Q: The target is a bacterial BrnT family toxin, with this sequence: MVYQWNPNKAAANLRKHGIEFADAVFVFSDDLAITIPDERFDEERFITIGTDSIGRVLVVIYTLWGNEIRIIFARKATRHERHQYEEEL

The starting minibinder has this sequence: MNLAFQKFIISMAKKFLRFAVKLPKADPEYMVKSFKAFVEEVSEAITASENAPNPDMEVIKEAKEIRKELRKQLKVWEKKYAAWKKANQ

Backbone model:
């Protein structure tokens, strides 16, 4: 798989949310992740809620572009979102 | 579209299906749009697989089974959306 992102967005995301995009990609290896379309924007985006390599539950927003996954945003899940993910056990 | 990306699309659709069956009270308009989006994505993956130099017939078979289930759920939600629209005339 090929993952891409804007370096300036990745730096801003790390400053604001404490999540490196390089670590966020591990949610895509979580077979129990929740994946839904993101209806909040004009462009087609997807949301995946899943665990990273150190056990954090993350919310990752991305697009699909030319056989690539382009990461836009990543943060820790809220308590409600984590509860939703855990109910999918 | 390469094979890894085709499998990623199928995985996204499977994760959405698993999540969606647990949301019988979701917004019908959102669900219709979401199922339509995944039918389109999976259909593109099937076409890419079938036109590949070395088609993976197991991936194609699985993708067609997923698309069948996506279309089944789309019909369910289209009925819910039509009922919602009638009730809100």
């Amino acid at each position: 798989m090929v993952y891409q992102w804007n370096p300036n967005k990745a730096a801003a995301n790390l400053r604001k949310h404490g999540i490196e995009f390089a670590d966020a990609v591990f949610v895509f290896s979580d077979d129990l992740a929740i994946t839904i379309p993101d209806e909040r924007f004009d462009e087609e985006r997807f949301i995946t809620i899943g665990t990273d390599s150190i056990g954090r539950v993350l919310v990752v927003i991305y697009t699909l572009w030319g056989n690539e996954i382009r990461i836009i945003f990543a943060r820790k899940a809220t308590r409600h979102e984590r509860h939703q993910y855990e109910e999918e056990l | 579209m390469n094979l890894a990306f085709q499998k990623f699309i199928i995985s996204m659709a499977k994760k959405f299906l698993r999540f969606a069956v647990k949301l019988p009270k979701a917004d019908p308009e959102y669900m219709v749009k979401s199922f339509k989006a995944f039918v389109e994505e999976v259909s593109e993956a099937i076409t890419a697989s079938e036109n590949a130099p070395n088609p993976d017939m197991e991936v194609i078979k699985e993708a067609k089974e997923i698309r069948k289930e996506l279309r089944k759920q789309l019909k369910v939600w289209e009925k819910k959306y039509a009922a919602w629209k009638k009730a809100n005339q």

A: All structures and effects described here come from computer predictions of the interface, not from measurements.

Q: What does L23N, in a loop of the binder, do?

A: The modelled interface deteriorates sharply. Binder Leu23 has no consistent contact with the target, yet with polar Asn23 the binder can no longer be placed reliably. The contacts don't explain this. The starting design remains the baseline, meaning the best design so far.

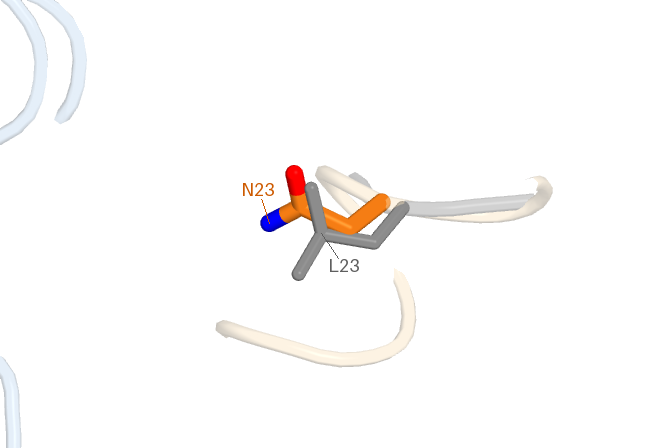
L23N is overlaid on the earlier pose, with the old side chain gray and the new one orange; target residues, blue in close-ups, are too distant to appear. Each close-up shows one of several predicted models, with close polar atoms joined by dashes; a bond that most other predictions lack is treated as absent in the text.

Q: What about F5M+E40R, one mutation in each of the first two helices?

A: The modelled interface improves greatly, and this design becomes the baseline. Met5 keeps Phe5's contacts with target Leu64, Asn67 and Glu68, though not Met1. Glu40 has no regular partner, whereas Arg40 forms a salt bridge with target Glu44. Binder Arg18 also gains a hydrogen bond to the backbone of target Leu32. Both flexible packing and charge pairing may help, but their shares can't be separated.

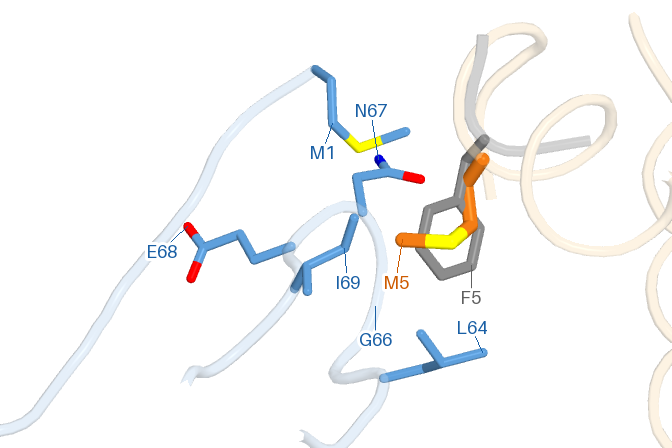
F5M is shown beside target Met1, Leu64, Asn67 and Glu68.

Q: How does R40V fare on that baseline?

A: It makes the modelled interface deteriorate severely. Arg40 pairs with target Glu44, while the Val40 design has no dependable bound arrangement. Valine can't form that salt bridge, and its branching near the backbone suits helices poorly, so the cost may involve helix 2 itself.

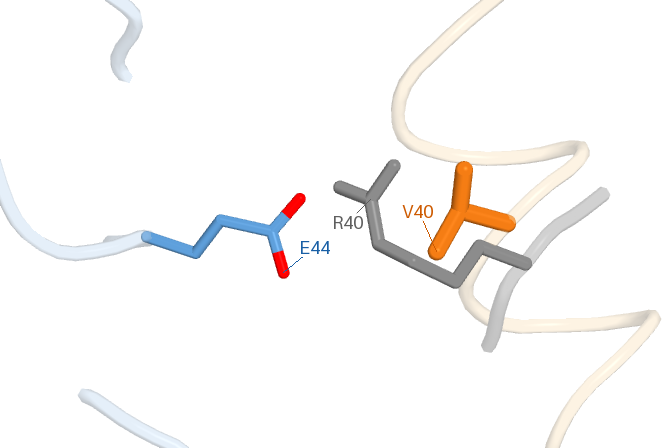
R40V appears with target Glu44.

Q: And F8I, in helix 1?

A: The modelled interface deteriorates by a wide margin. Phe8 nestles among target Met1, Phe28, Tyr62, Leu64 and Ile69, and with Ile8 the binder's placement becomes uncertain. Isoleucine is hydrophobic too, so this patch probably needs the reach and flat shape of the ring.

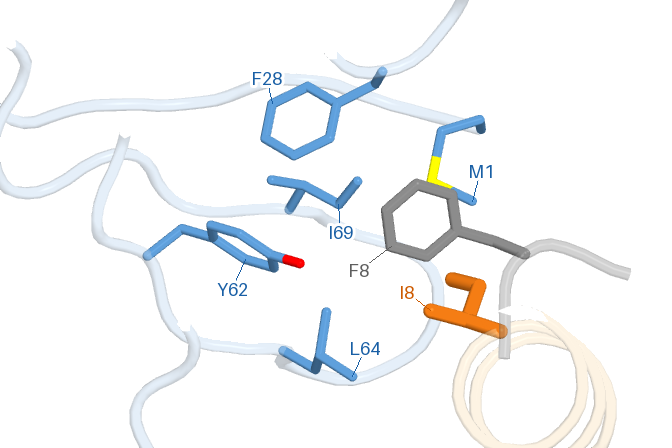
Target Met1, Phe28, Tyr62, Leu64 and Ile69 surround F8I.

Q: Further along that helix, what happens with F16Y+R18Q?

A: There is a large deterioration in the modelled interface, and no trustworthy pose emerges. In the baseline, Phe16 rests against target Ile36 and Pro37, while Arg18 hydrogen-bonds to the backbone of target Asp31, Leu32 and Ala33. Tyrosine adds a hydroxyl near nonpolar groups, and glutamine is shorter than arginine and uncharged. Either mutation, or both, could be responsible.

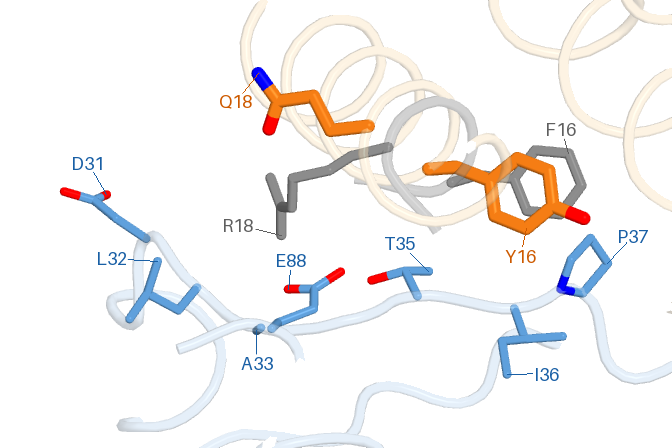
F16Y+R18Q is drawn with target residues including Asp31, Leu32, Ala33, Ile36 and Pro37.

Q: What is the effect of M12F?

A: The modelled interface deteriorates heavily. Met12 reaches from the middle of helix 1 to target Thr35, Phe46, Tyr62 and Leu64, but the Phe12 design can't be positioned with confidence. A flexible methionine likely fits a space that a rigid, wider ring cannot.

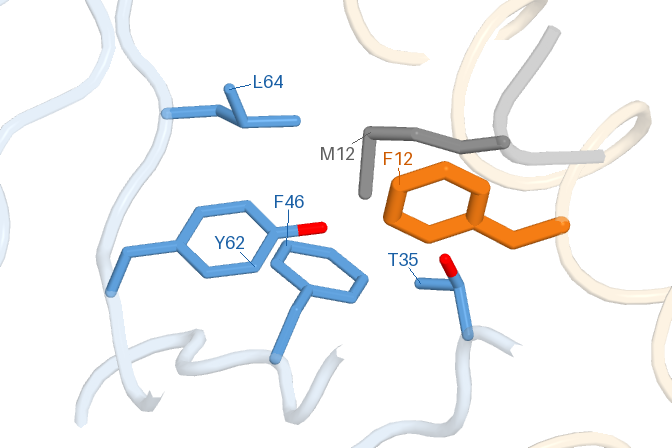
M12F is seen among target Thr35, Phe46, Tyr62 and Leu64.

Q: In helix 2, how does F38K+R40S turn out?

A: With this pair the modelled interface deteriorates greatly, leaving the binding pose in doubt. Baseline Phe38 lies against target Pro37 and Phe46, a nonpolar surface that lysine's charge should suit poorly. Serine also can't reproduce Arg40's salt bridge with target Glu44. The loss can't be assigned to one mutation.

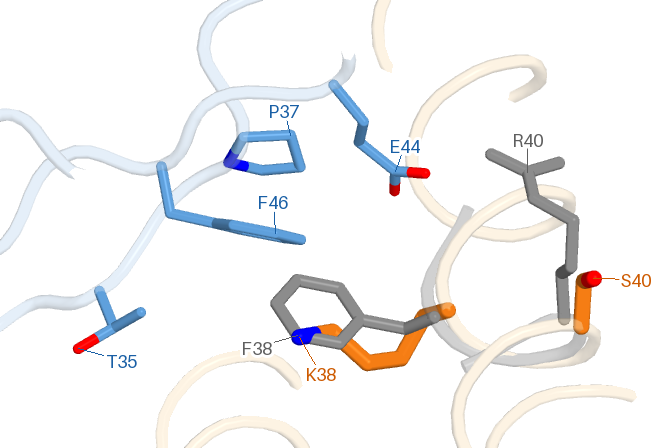
F38K+R40S is superimposed on the earlier pose, near target Thr35, Pro37, Glu44 and Phe46.

Q: What does M5L do, near the start of helix 1?

A: The modelled interface deteriorates steeply, so Met5 stays. Methionine touches target Leu64, Asn67 and Glu68, whereas leucine keeps only Asn67. The two are similarly hydrophobic, which suggests that methionine's longer, unbranched chain follows this surface better.

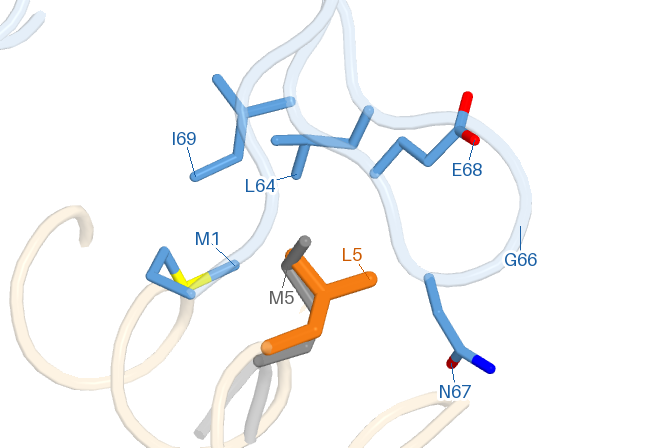
M5L is pictured with nearby target residues, including Leu64, Asn67 and Glu68.

Q: What does L23N do when the baseline carries F5M+E40R?

A: Here the modelled interface improves, and Asn23 joins the baseline. Unlike Leu23, it just grazes target Glu88. Meanwhile, binder Lys22 loses its salt bridge to that residue, and binder Phe19 and Glu41 lose contact with target Gln84 and Phe46, respectively. These changes don't account for the gain. Since the same mutation is very costly in the starting design, its effect appears to depend on the rest of the binder.

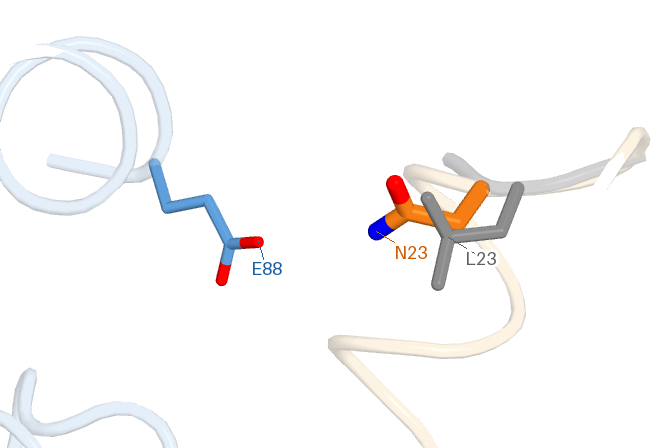
L23N is shown next to target Glu88.

Q: How about E41D, in helix 2?

A: The modelled interface is essentially unchanged, and the baseline keeps Glu41. Both side chains put a negative charge near target Glu44, so shortening the chain presumably leaves the repulsion in place. Binder Tyr30 gains a contact with target Pro37, without evident benefit.

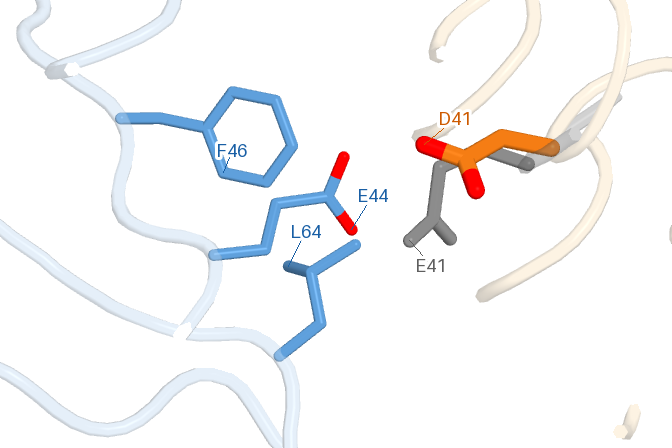
E41D appears alongside target Glu44, Phe46 and Leu64.

Q: And S34L, earlier in the same helix?

A: The modelled interface deteriorates substantially. Ser34 sits against target Pro37, and Leu34 touches both that residue and target Glu39. Binder Ala37 and Glu41 pick up contacts with target Pro37 and Phe46, respectively, while binder Tyr30 loses its contact with target Glu39. The extra bulk may alter how helix 2 settles, so added contacts need not mean a better fit.

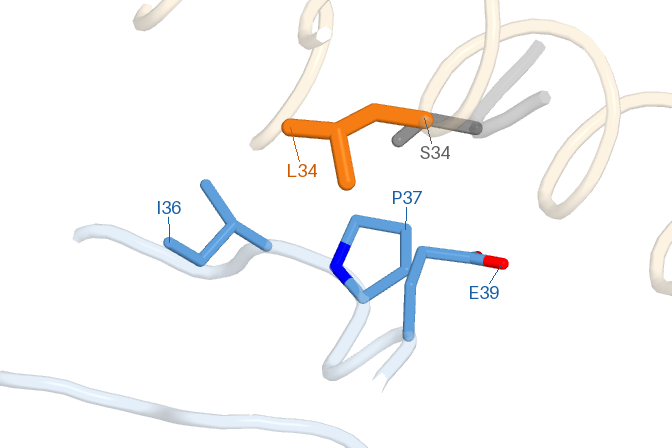
S34L is drawn with target Ile36, Pro37 and Glu39.

Q: What comes of F8Y+R40A?

A: A severe deterioration of the modelled interface follows, with no reliable placement of the binder. Tyrosine would bring a hydroxyl into Phe8's largely hydrophobic site around target Phe28, Tyr62 and Ile69, and alanine removes the charge that pairs with target Glu44. Burying a hydroxyl could be costly, but this design doesn't isolate that effect.

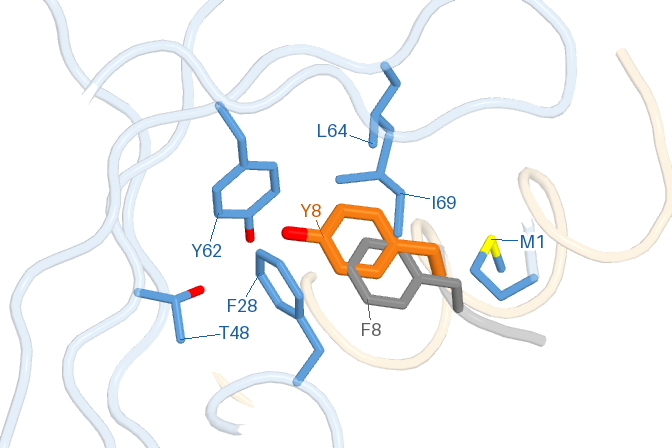
F8Y is laid onto the earlier pose among target Met1, Phe28, Thr48, Tyr62, Leu64 and Ile69.

Q: How does E41L compare with the baseline?

A: It improves the modelled interface and is carried forward. Glu41 holds a negative charge close to target Glu44, whereas Leu41 is neutral and leans on target Phe46. Relief of repulsion and hydrophobic packing are both plausible reasons, and both fit the lack of change with aspartate.

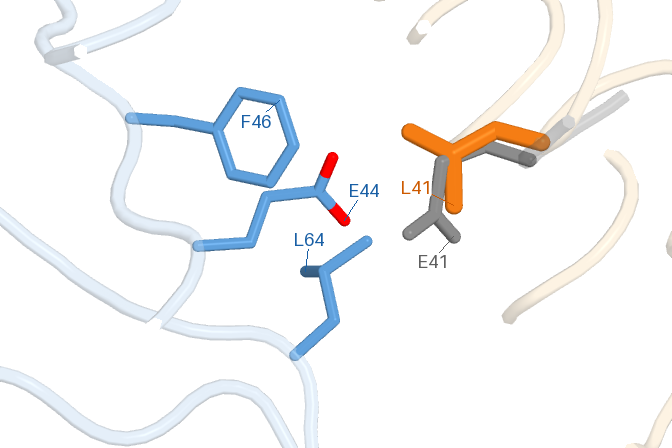
Target Glu44, Phe46 and Leu64 are displayed around E41L.

Q: With Leu41 in place, what does R40E do?

A: The modelled interface holds about level, and the baseline keeps Arg40. Glu40 gives up the salt bridge with target Glu44 and finds no lasting partner, while binder Leu41 gains a contact with target Leu64. The bridge therefore seems dispensable in this baseline.

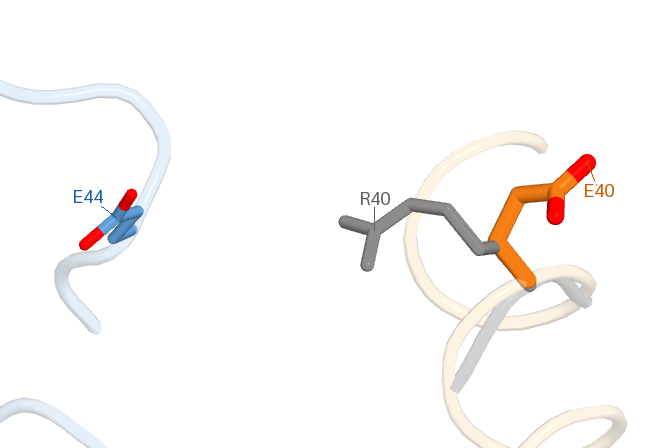
R40E is pictured with target Glu44.

Q: And R40K?

A: The modelled interface hardly changes, so Arg40 stays. Despite its positive charge, Lys40 makes no persistent contact with target Glu44, and binder Leu41 again reaches target Leu64. Arginine, glutamate and lysine are all long, polar and comfortable in helices, which may matter more than charge. That would fit the valine result, although it comes from an earlier baseline.

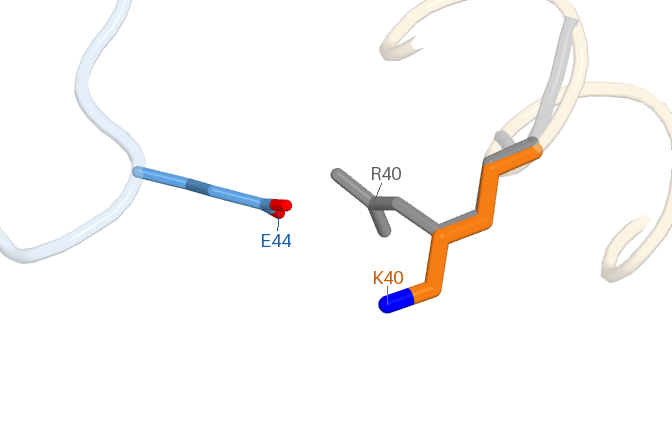
R40K is shown together with target Glu44.

Q: Back in helix 1, what happens with F16L?

A: The modelled interface deteriorates. Phe16 presses against target Ile36 and Pro37, while Leu16 only brushes those two and target Thr35. Binder Leu41 gains a contact with target Leu64, but that doesn't make up the difference. Leu16 is probably too small to cover this strand as the ring does.

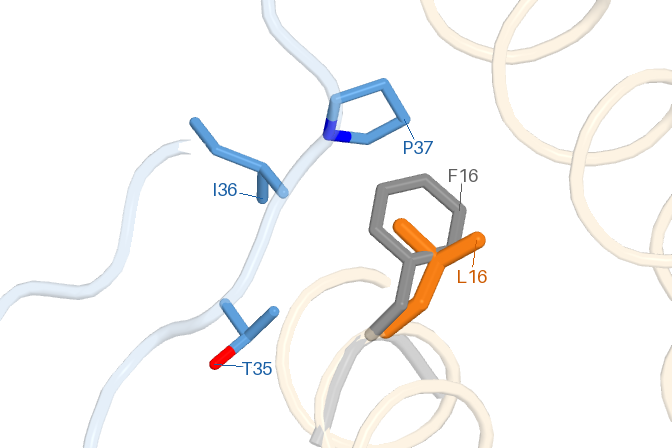
F16L appears beside target Thr35, Ile36 and Pro37.

Q: What is the result of N2M+R18A?

A: This pair makes the modelled interface deteriorate. In the binder's opening loop, Met2 keeps Asn2's packing and backbone hydrogen bond with target Asn67. Ala18, however, loses Arg18's hydrogen bonds to the backbone of target Asp31, Leu32 and Ala33, along with its salt bridge to target Glu88. That makes R18A the likelier cause, though only by inference.

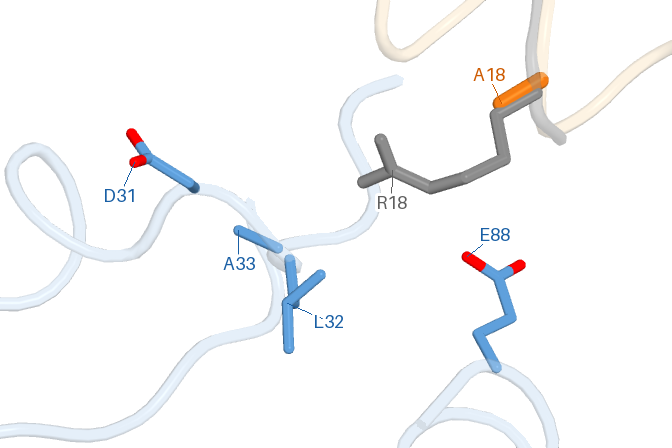
R18A is drawn with target Asp31, Leu32, Ala33 and Glu88.

Q: How does F19Y+L41K fare?

A: The modelled interface stays much the same, and neither mutation is kept. In helix 1, Tyr19 covers target Ile34 and Ile36 as Phe19 does. Lys41 trades leucine's contact with target Phe46 for contacts with target Leu64 and Glu44, including a salt bridge to the latter. Binder Met5 also gains a contact with target Met1. Charge pairing may substitute for hydrophobic packing, though the two mutations could also offset each other.

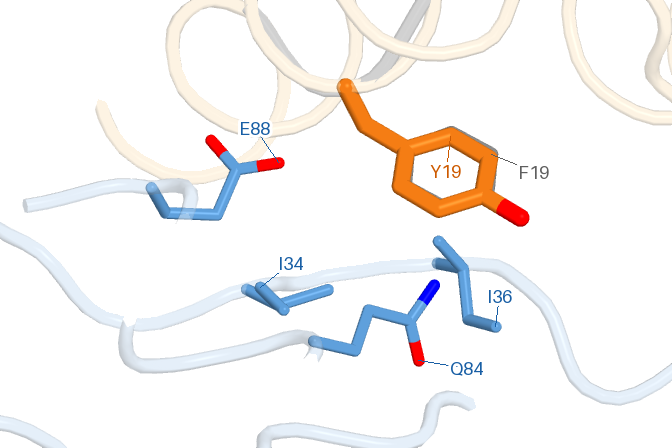
F19Y is seen with target Ile34, Ile36, Gln84 and Glu88.

Q: Which design is best overall?

A: It is the one carrying F5M+L23N+E40R+E41L, whose modelled interface improves greatly on the start and is predicted with confidence. Its sequence is: MNLAMQKFIISMAKKFLRFAVKNPKADPEYMVKSFKAFVRLVSEAITASENAPNPDMEVIKEAKEIRKELRKQLKVWEKKYAAWKKANQ

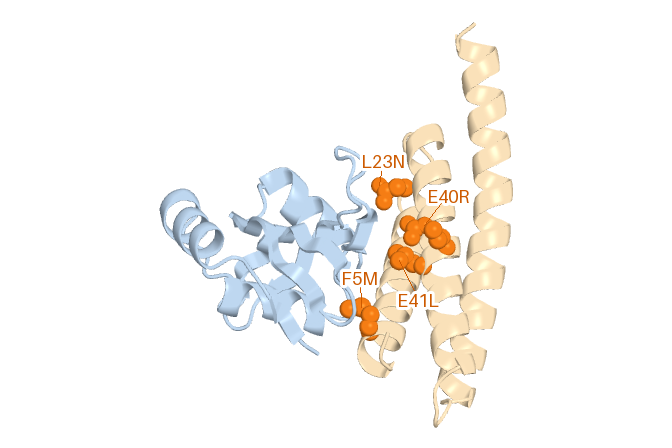
The whole final complex has the target in pale blue and the binder in pale orange, with side chains that differ from the start as orange spheres.

Q: What does this target want from a binder?

A: The predictions favor a closely fitted hydrophobic face on helix 1. That means flexible Met5 and Met12 beside target Leu64, the Phe8 ring in the patch around target Phe28 and Tyr62, and aromatic residues at binder positions 16 and 19 along the target strand from Ile34 to Pro37. Long, positive Lys15 and Arg18 add hydrogen bonds to the backbone of the target loop from Asp30 to Ala33.

On helix 2, they favor Tyr30, small Ser34 and Phe38 around target Pro37. Binder position 41 does better with leucine than with an acidic residue near target Glu44, and lysine may also serve. With Leu41 present, position 40 accepts long side chains of either charge. Binder Asn23 helps with F5M+E40R present, but not in the starting design.

The predictions argue against branched replacements at binder positions 5, 8, 16 and 40, a rigid ring at 12, extra bulk at 34, and probably a shorter side chain at 18. Against this target, side-chain shape appears to matter as much as hydrophobicity.